Building a nanobody against a Flavobacteriales ferredoxin domain

A serine wedged into a cysteine-rich loop is the landmark of this site on a 2Fe-2S ferredoxin-type domain-containing protein from Flavobacteriales. Around it lie hydrophobic side chains and several aspartates.

Target sequence: MSDTKTTLTILVDEETHVIEMKPKQSVLEAALKNEIDAPYSCQGGVCSTCIARITEGKATMANNQILTDGEIAEGLILTCQAHPTTPTISIDYDDV

Starting nanobody: QVQLQESGGGLVQAGGSLRLSCAVSGSLSSFRALGWYRQAPGKQREFVASIYKRGLILYRDSVKGRFTISRDNAKNTVYLQMNSLKPEDTAVYYCNAVLYSSYSGEGVYHYWGQGTQVTVSS

The two are predicted to dock like this:
């Protein structure tokens, strides 16, 4: 699975990007490696700067000290901690 | 560029309330979030609350239910209403603005105020 690629679609600042990532990367890590100007600060799950909404697919978070279960159910994720669990995932940084 | 000026800090007994204000000047045409951080002596600056462009509001767990962030667009001001204050809330509180960079390759800029001291005595 570490060599399996996930298709990541990112909407940020009204621009759509489609890249490939490995599930062991976080969504934010993959975005930055592909030179996408995604928002972040702490990268530790302790602030909200990297917040985005999942619009397709699923992910898990390694650490979360911000989001409630209700907010997660509405599709919010901390992209610095989020790892996809589906072959495709779509993220919207602007729907917040 | 954006300038932020906090006010409303002070000394208050535990259980009391304070309201912080942050006057924002400059352009916010590309802003993503406005918010509050705090820093106690010997600790790292920590997130407190944020309000996003489309209205999402998020809080650090330890302040949920006690603090309320709000924004008055007409006055270009962000507020933090702090109720049920505890000695652990003692810190310098900083207003923060997160703007998307207009320069390629930089992502976001964080702008910071000068800070306002909040001291909660037992």

The serine is the target's Ser48. Numbering is sequential along each chain, with no antibody scheme applied. All structures and effects here are computed, and none has been confirmed by experiment. Each round substitutes nanobody residues in the incumbent, the best design so far, and is judged against it.

Round 1. Y52R replaces a CDR2 tyrosine that hydrogen-bonds to target Ser48 and rests against Ser48, Ile51 and Val96. The predicted effect is strongly negative. No reliable binding pose emerges, so there are no new contacts to read, but a flexible, charged side chain probably suits this largely hydrophobic patch poorly.

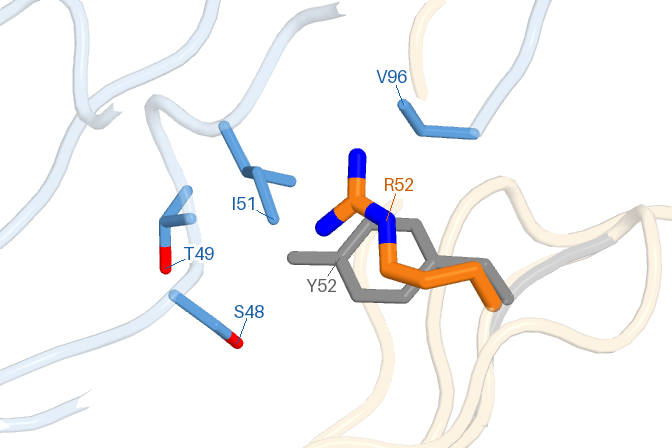
Y52R beside target Ser48, Thr49, Ile51 and Val96, with the old side chain gray, the new one orange and the target blue. Throughout, dashed lines are the polar contacts of just the one model drawn; the discussion ignores those that don't recur across predictions.

Round 2. Y52F removes only the hydroxyl from the same tyrosine, the group available to bond with target Ser48. This is predicted to be beneficial, and the variant becomes the incumbent. Phe52 gives up the hydrogen bonds but keeps all three packing partners. The ring seems to be what matters, and the hydroxyl may not have repaid the cost of shedding its water.

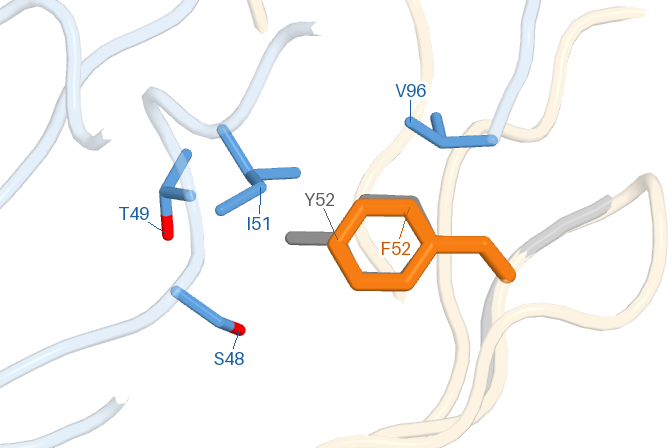
Y52F with target Ser48, Thr49, Ile51 and Val96.

Round 3. R54K shortens a CDR2 arginine that forms a salt bridge with target Asp95 and meets Val96 through packing and a backbone-to-backbone hydrogen bond. The substitution is predicted to be neutral, so the incumbent stays. Lys54 retains both Val96 contacts without the salt bridge, suggesting that the charge pair contributes little.

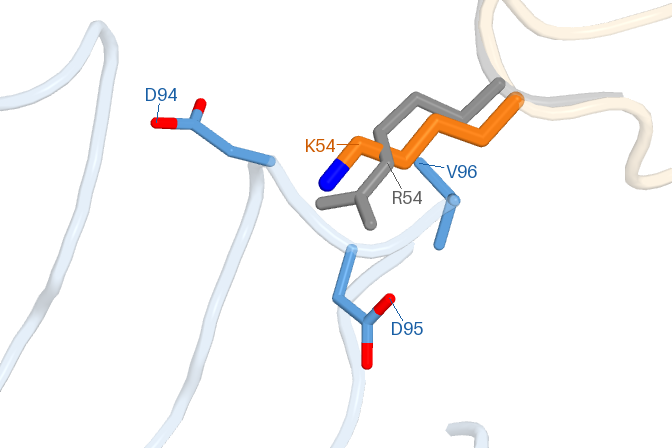
R54K near target Asp94, Asp95 and Val96.

Round 4. S104G strips the side chain from a CDR3 serine with no lasting hold on the target. Affinity is expected to stay about the same, and the variant is set aside. Gly104 also stays clear of the target. Nanobody Lys64 loses target Thr68 and nanobody Tyr100 loses target Asp94, apparently at little cost.

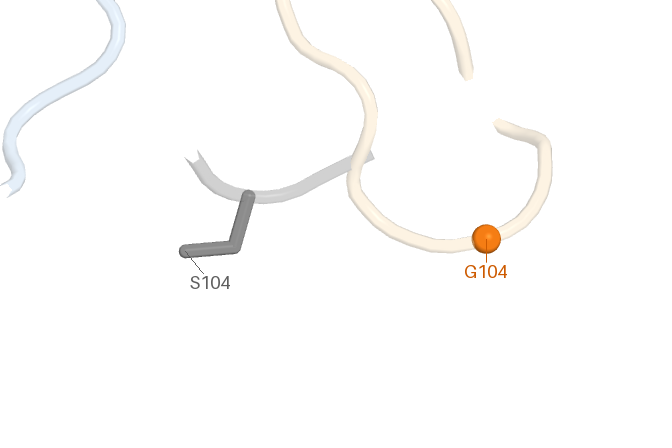
S104G, with the old binder laid onto the new pose and no target residue close enough to draw.

Round 5. G105S, E106L and H110F arrive together in CDR3. Gly105 and Glu106 only graze target Asp37, while His110 brushes Tyr40, Ser41 and Thr49. The trio is expected to reduce affinity. Phe110 settles against target Thr49, the other two make no stable contact, and a few contacts elsewhere lapse, including nanobody Leu58 with target Ser48. No single substitution can be blamed.

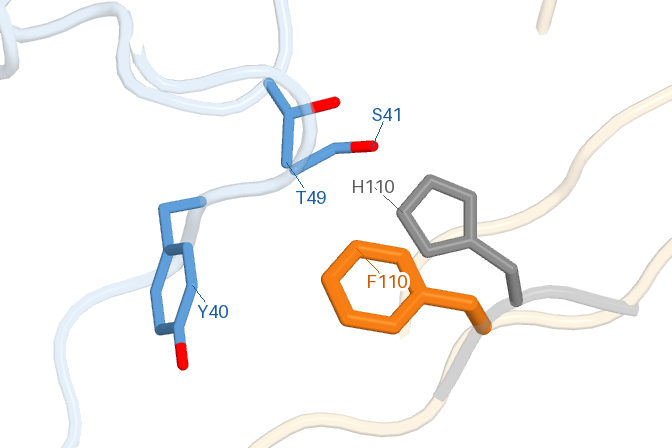
H110F beside target Tyr40, Ser41 and Thr49.

Round 6. R32Y and V108T alter two residues that lean on target Pro39. Arg32, in CDR1, also hydrogen-bonds to the backbone of target Thr49, Ile51 and Tyr93. The pair is predicted to be deleterious. Tyr32 reaches target Pro39 and Val96, and Thr108 bonds to the Tyr40 backbone, but the arginine's network is gone. That loss is a plausible cause, since tyrosine cannot match a guanidinium group's spread of hydrogen-bond donors.

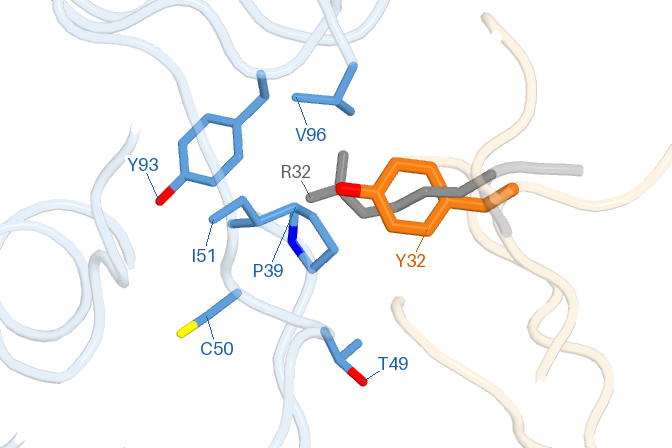
R32Y among target Pro39, Thr49, Cys50, Ile51, Tyr93 and Val96.

Round 7. F52D and Y103D put aspartates in place of the ring lying against target Ser48, Ile51 and Val96 and a CDR3 tyrosine with no regular partner. Together they are expected to reduce affinity sharply. The complex has no dependable pose. As in round 1, a charge at position 52 is the natural suspect, though Asp103 may contribute.

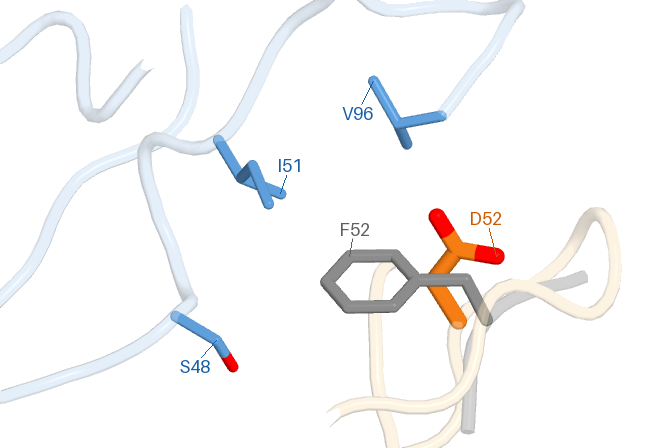
F52D with target Ser48, Ile51 and Val96.

Round 8. I57L and E106K change an isoleucine that skims target Glu71 and the glutamate that grazes target Asp37. The predicted effect is positive, and both enter the incumbent. Leu57 remains peripheral, while Lys106 forms a salt bridge with target Asp13. Reversing a negative charge beside an acidic surface is the likelier explanation, although neither substitution is tested alone.

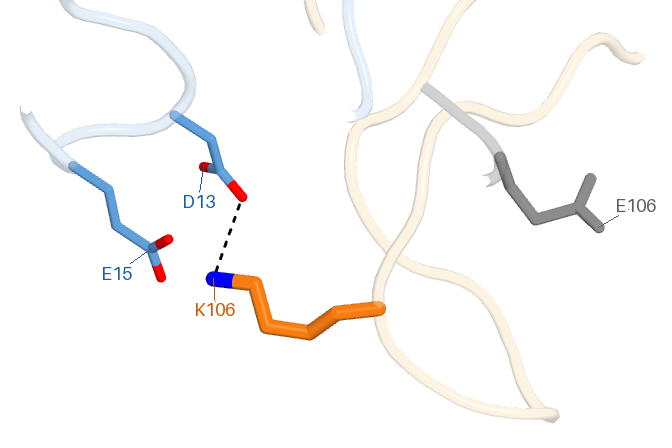
E106K near target Asp13 and Glu15, with the old binder laid onto the new pose.

Round 9. A33F, Y103D and S104P replace three residues, none in sustained contact with the target. This combination is predicted to be deleterious. Phe33 presses against target Thr49, and Asp103 and Pro104 just reach Asp37. Meanwhile the nanobody loses hydrogen bonds from Tyr37 to target Thr49 and from His110 to target Tyr40, and its Phe52 leaves target Ile51. The added ring may crowd its neighbors.

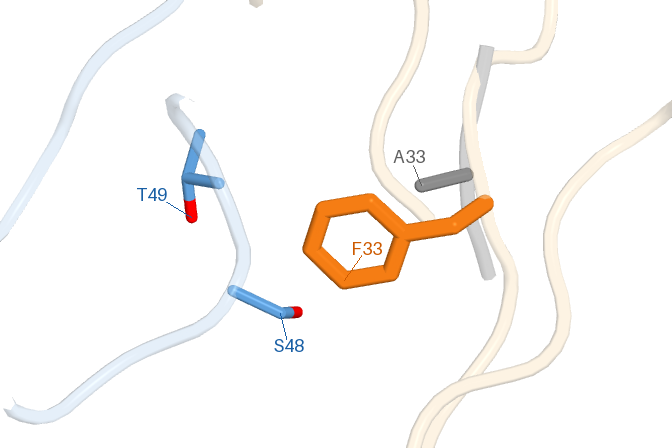
A33F beside target Ser48 and Thr49.

Round 10. V98Q lengthens a CDR3 valine that lightly touches target Thr49. It is expected to reduce affinity. Gln98 packs more fully against that threonine, so the contacts offer no explanation. Perhaps its amide is enclosed without a hydrogen-bonding partner.

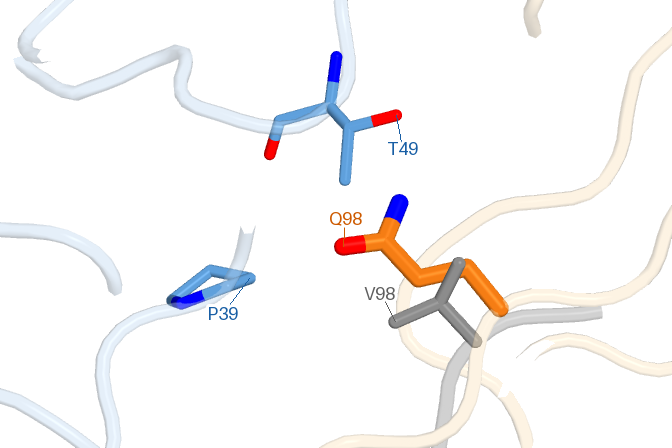
V98Q with target Pro39 and Thr49.

Round 11. R32W, F52E and L57T replace the arginine bonded to the target backbone, the ring against target Ser48, Ile51 and Val96, and the leucine near target Glu71. Here the predicted effect is large and negative. Trp32 lies against target Pro39 and Tyr93 without the backbone bonds, Glu52 hydrogen-bonds to Ser48 while still touching Ile51 and Val96, and Thr57 stays marginal. Losing the arginine's donors and putting a charge in the hydrophobic patch could both be costly.

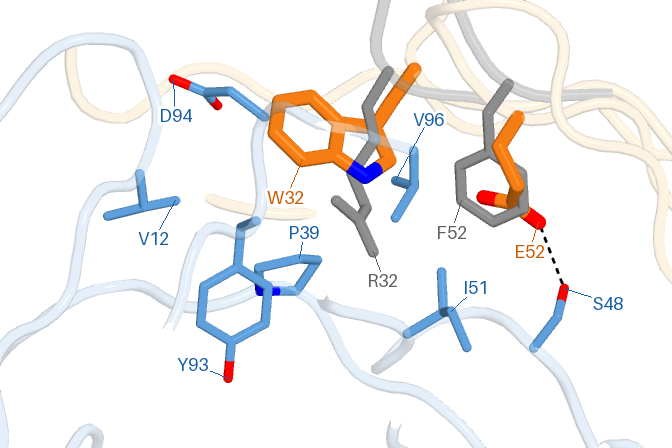
R32W and F52E amid target Val12, Pro39, Ser48, Ile51, Tyr93, Asp94 and Val96.

Round 12. R54K and L57T return, now with G105N. Arg54 engages target Asp95 and Val96, Leu57 skims Glu71, and Gly105 has no consistent partner. The set is expected to enhance affinity, and all three join the incumbent. Lys54 keeps the arginine's contacts, this time including the salt bridge, while Thr57 and Asn105 add none. The contacts leave the gain unexplained.

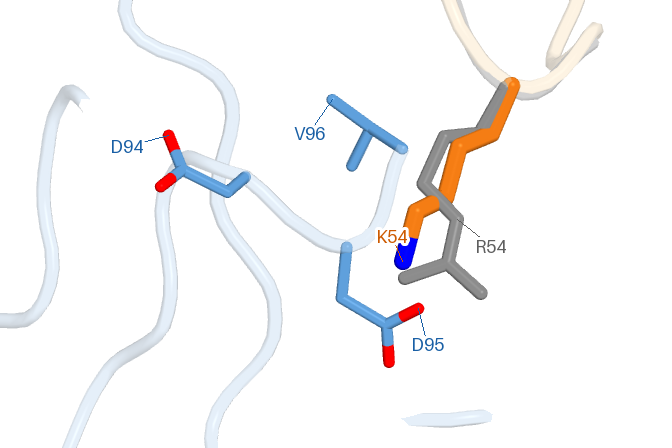
R54K alongside target Asp94, Asp95 and Val96.

Round 13. L56M, K106R and G107N change a leucine nestled against target Leu76 and Val96, the lysine paired with Asp13, and a glycine at the edge of Asp37. They are predicted to be strongly deleterious. Yet Met56 keeps both partners, Arg106 bridges to target Asp13 and Glu15, and Asn107 still grazes Asp37. Nothing there accounts for the drop, though the loop may need glycine's flexibility at 107.

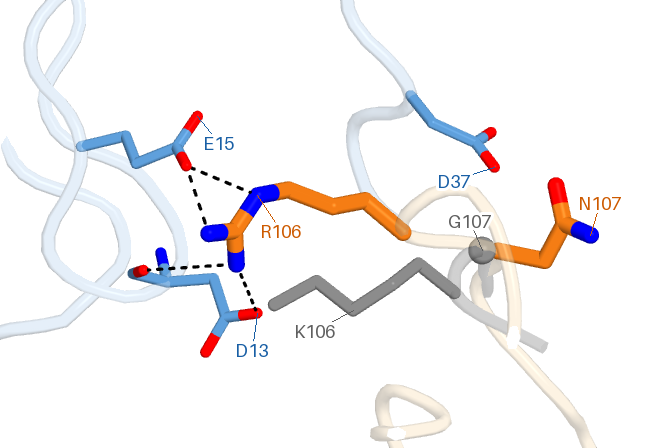
K106R and G107N near target Asp13, Glu15 and Asp37.

Round 14. L58V trims a CDR2 leucine that touches target Ser48, Ile51, Ile66 and Leu67. The predicted effect is negligible, and Leu58 stays. Valine reaches only the two isoleucines, which may be the hydrophobic contacts that count.

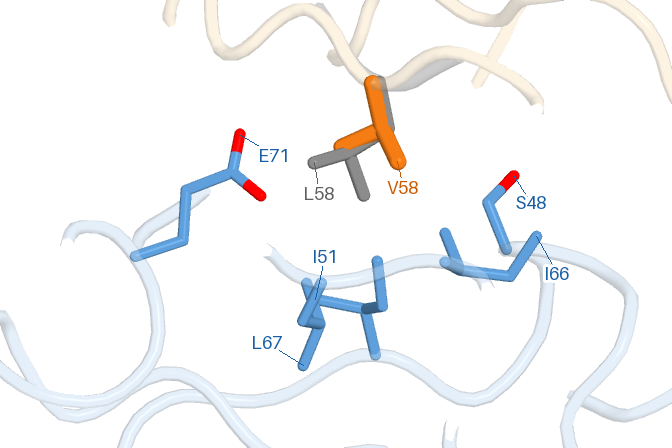
L58V among target Ser48, Ile51, Ile66, Leu67 and Glu71.

Round 15. A33F and V98Q enlarge an alanine that stands off the target and a valine now resting on target Thr49. The pairing is expected to reduce affinity. Phe33 takes up contact with Thr49, while Gln98 only brushes it and Pro39. The hydrogen bonds from nanobody Tyr37 and His110 vanish as in round 9, again hinting at crowding, though V98Q was unfavorable even alone.

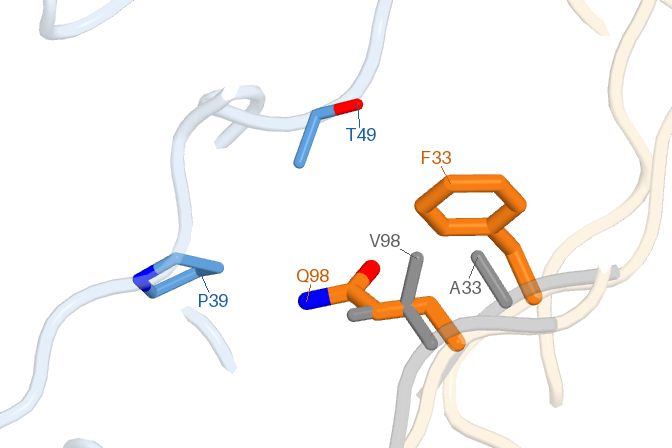
V98Q and A33F beside target Pro39 and Thr49.

Round 16. S50L and G107E replace a CDR2 serine hydrogen-bonded to target Ser48 and the glycine beside target Asp37. A steep loss of affinity is predicted. Leu50 contacts target Ser48 and Thr49 but cannot make that bond, and Glu107 finds no partner. Nanobody Tyr37, Phe47 and Phe52 each lose a contact with the cysteine-rich loop. Excess bulk at 50 and an acid near the target's acidic surface are both possible causes.

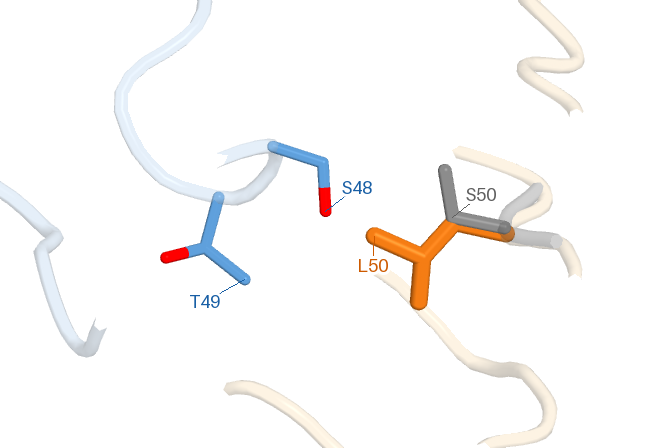
S50L with target Ser48 and Thr49.

Round 17. R32K, K54E and Y100P alter the arginine bonded to the target backbone, the lysine on target Asp95 and Val96, and a CDR3 tyrosine against target Val12 and Asp13. The predicted effect is heavily negative. Lys32 keeps target Pro39 but bonds only to Tyr93, Glu54 retains just its packing with Val96, and Pro100 disengages. With so much lost at once, the cost cannot be apportioned.

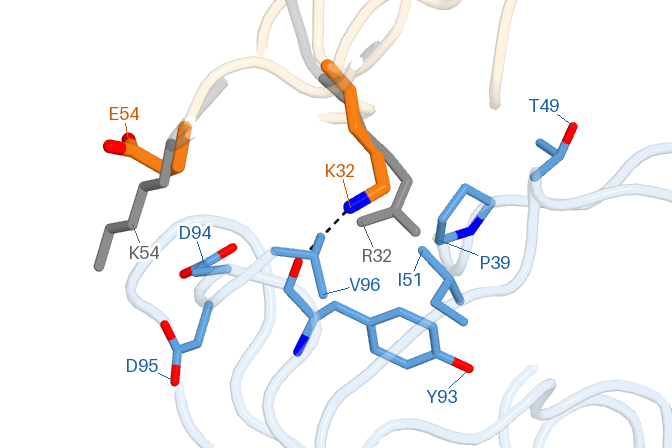
R32K and K54E near target Pro39, Thr49, Ile51, Tyr93, Asp94, Asp95 and Val96.

Round 18. K54L removes the charge that pairs with target Asp95, next to Val96. It is predicted to be neutral, leaving the incumbent in place. Leu54 lies against both residues and preserves the backbone bond to Val96, supporting the inference that the salt bridge is dispensable.

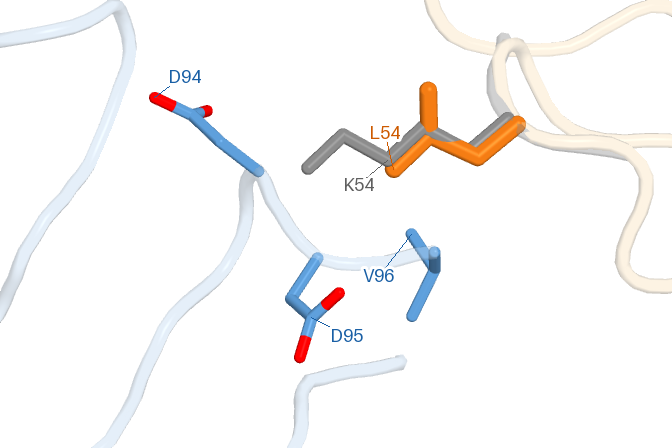
K54L beside target Asp94, Asp95 and Val96.

The best design overall comes from round 12 and carries Y52F, R54K, I57T, G105N and E106K. It is predicted to bind far better than the starting nanobody, with a confidently modelled interface.

Final nanobody: QVQLQESGGGLVQAGGSLRLSCAVSGSLSSFRALGWYRQAPGKQREFVASIFKKGLTLYRDSVKGRFTISRDNAKNTVYLQMNSLKPEDTAVYYCNAVLYSSYSNKGVYHYWGQGTQVTVSS

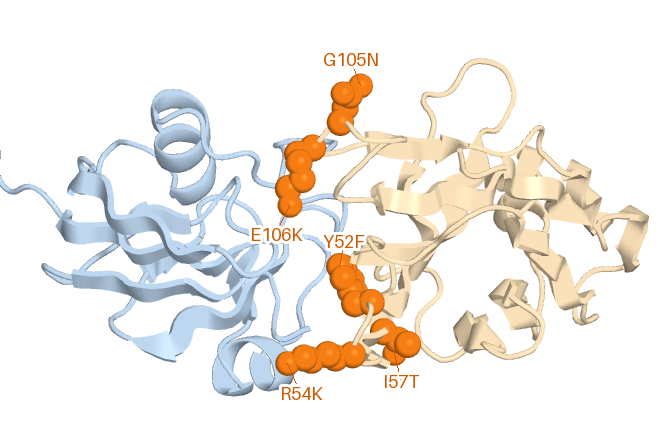
The final complex, with the target pale blue, the nanobody pale orange and the side chains that differ from the start as orange spheres.

What does this target want? The predictions favor phenylalanine at nanobody position 52, against target Ser48, Ile51 and Val96, flanked by hydrophobic side chains at 47, 56 and 58. They favor arginine at 32 to bond with the target backbone, a small serine at 50 for target Ser48, and tyrosine at 37 for target Thr49. In CDR3, the preferred design has Val98 on target Thr49, Tyr100 on target Val12 and Asp13, and Lys106 paired with that aspartate. Position 54 accepts arginine, lysine or leucine, all of which keep the backbone bond to target Val96.

The predictions argue against a charge at 52 and glutamine at 98. Less certainly, because these changes came only in combinations, they disfavor replacing Arg32 or Gly107 and adding bulk at 33 or 50.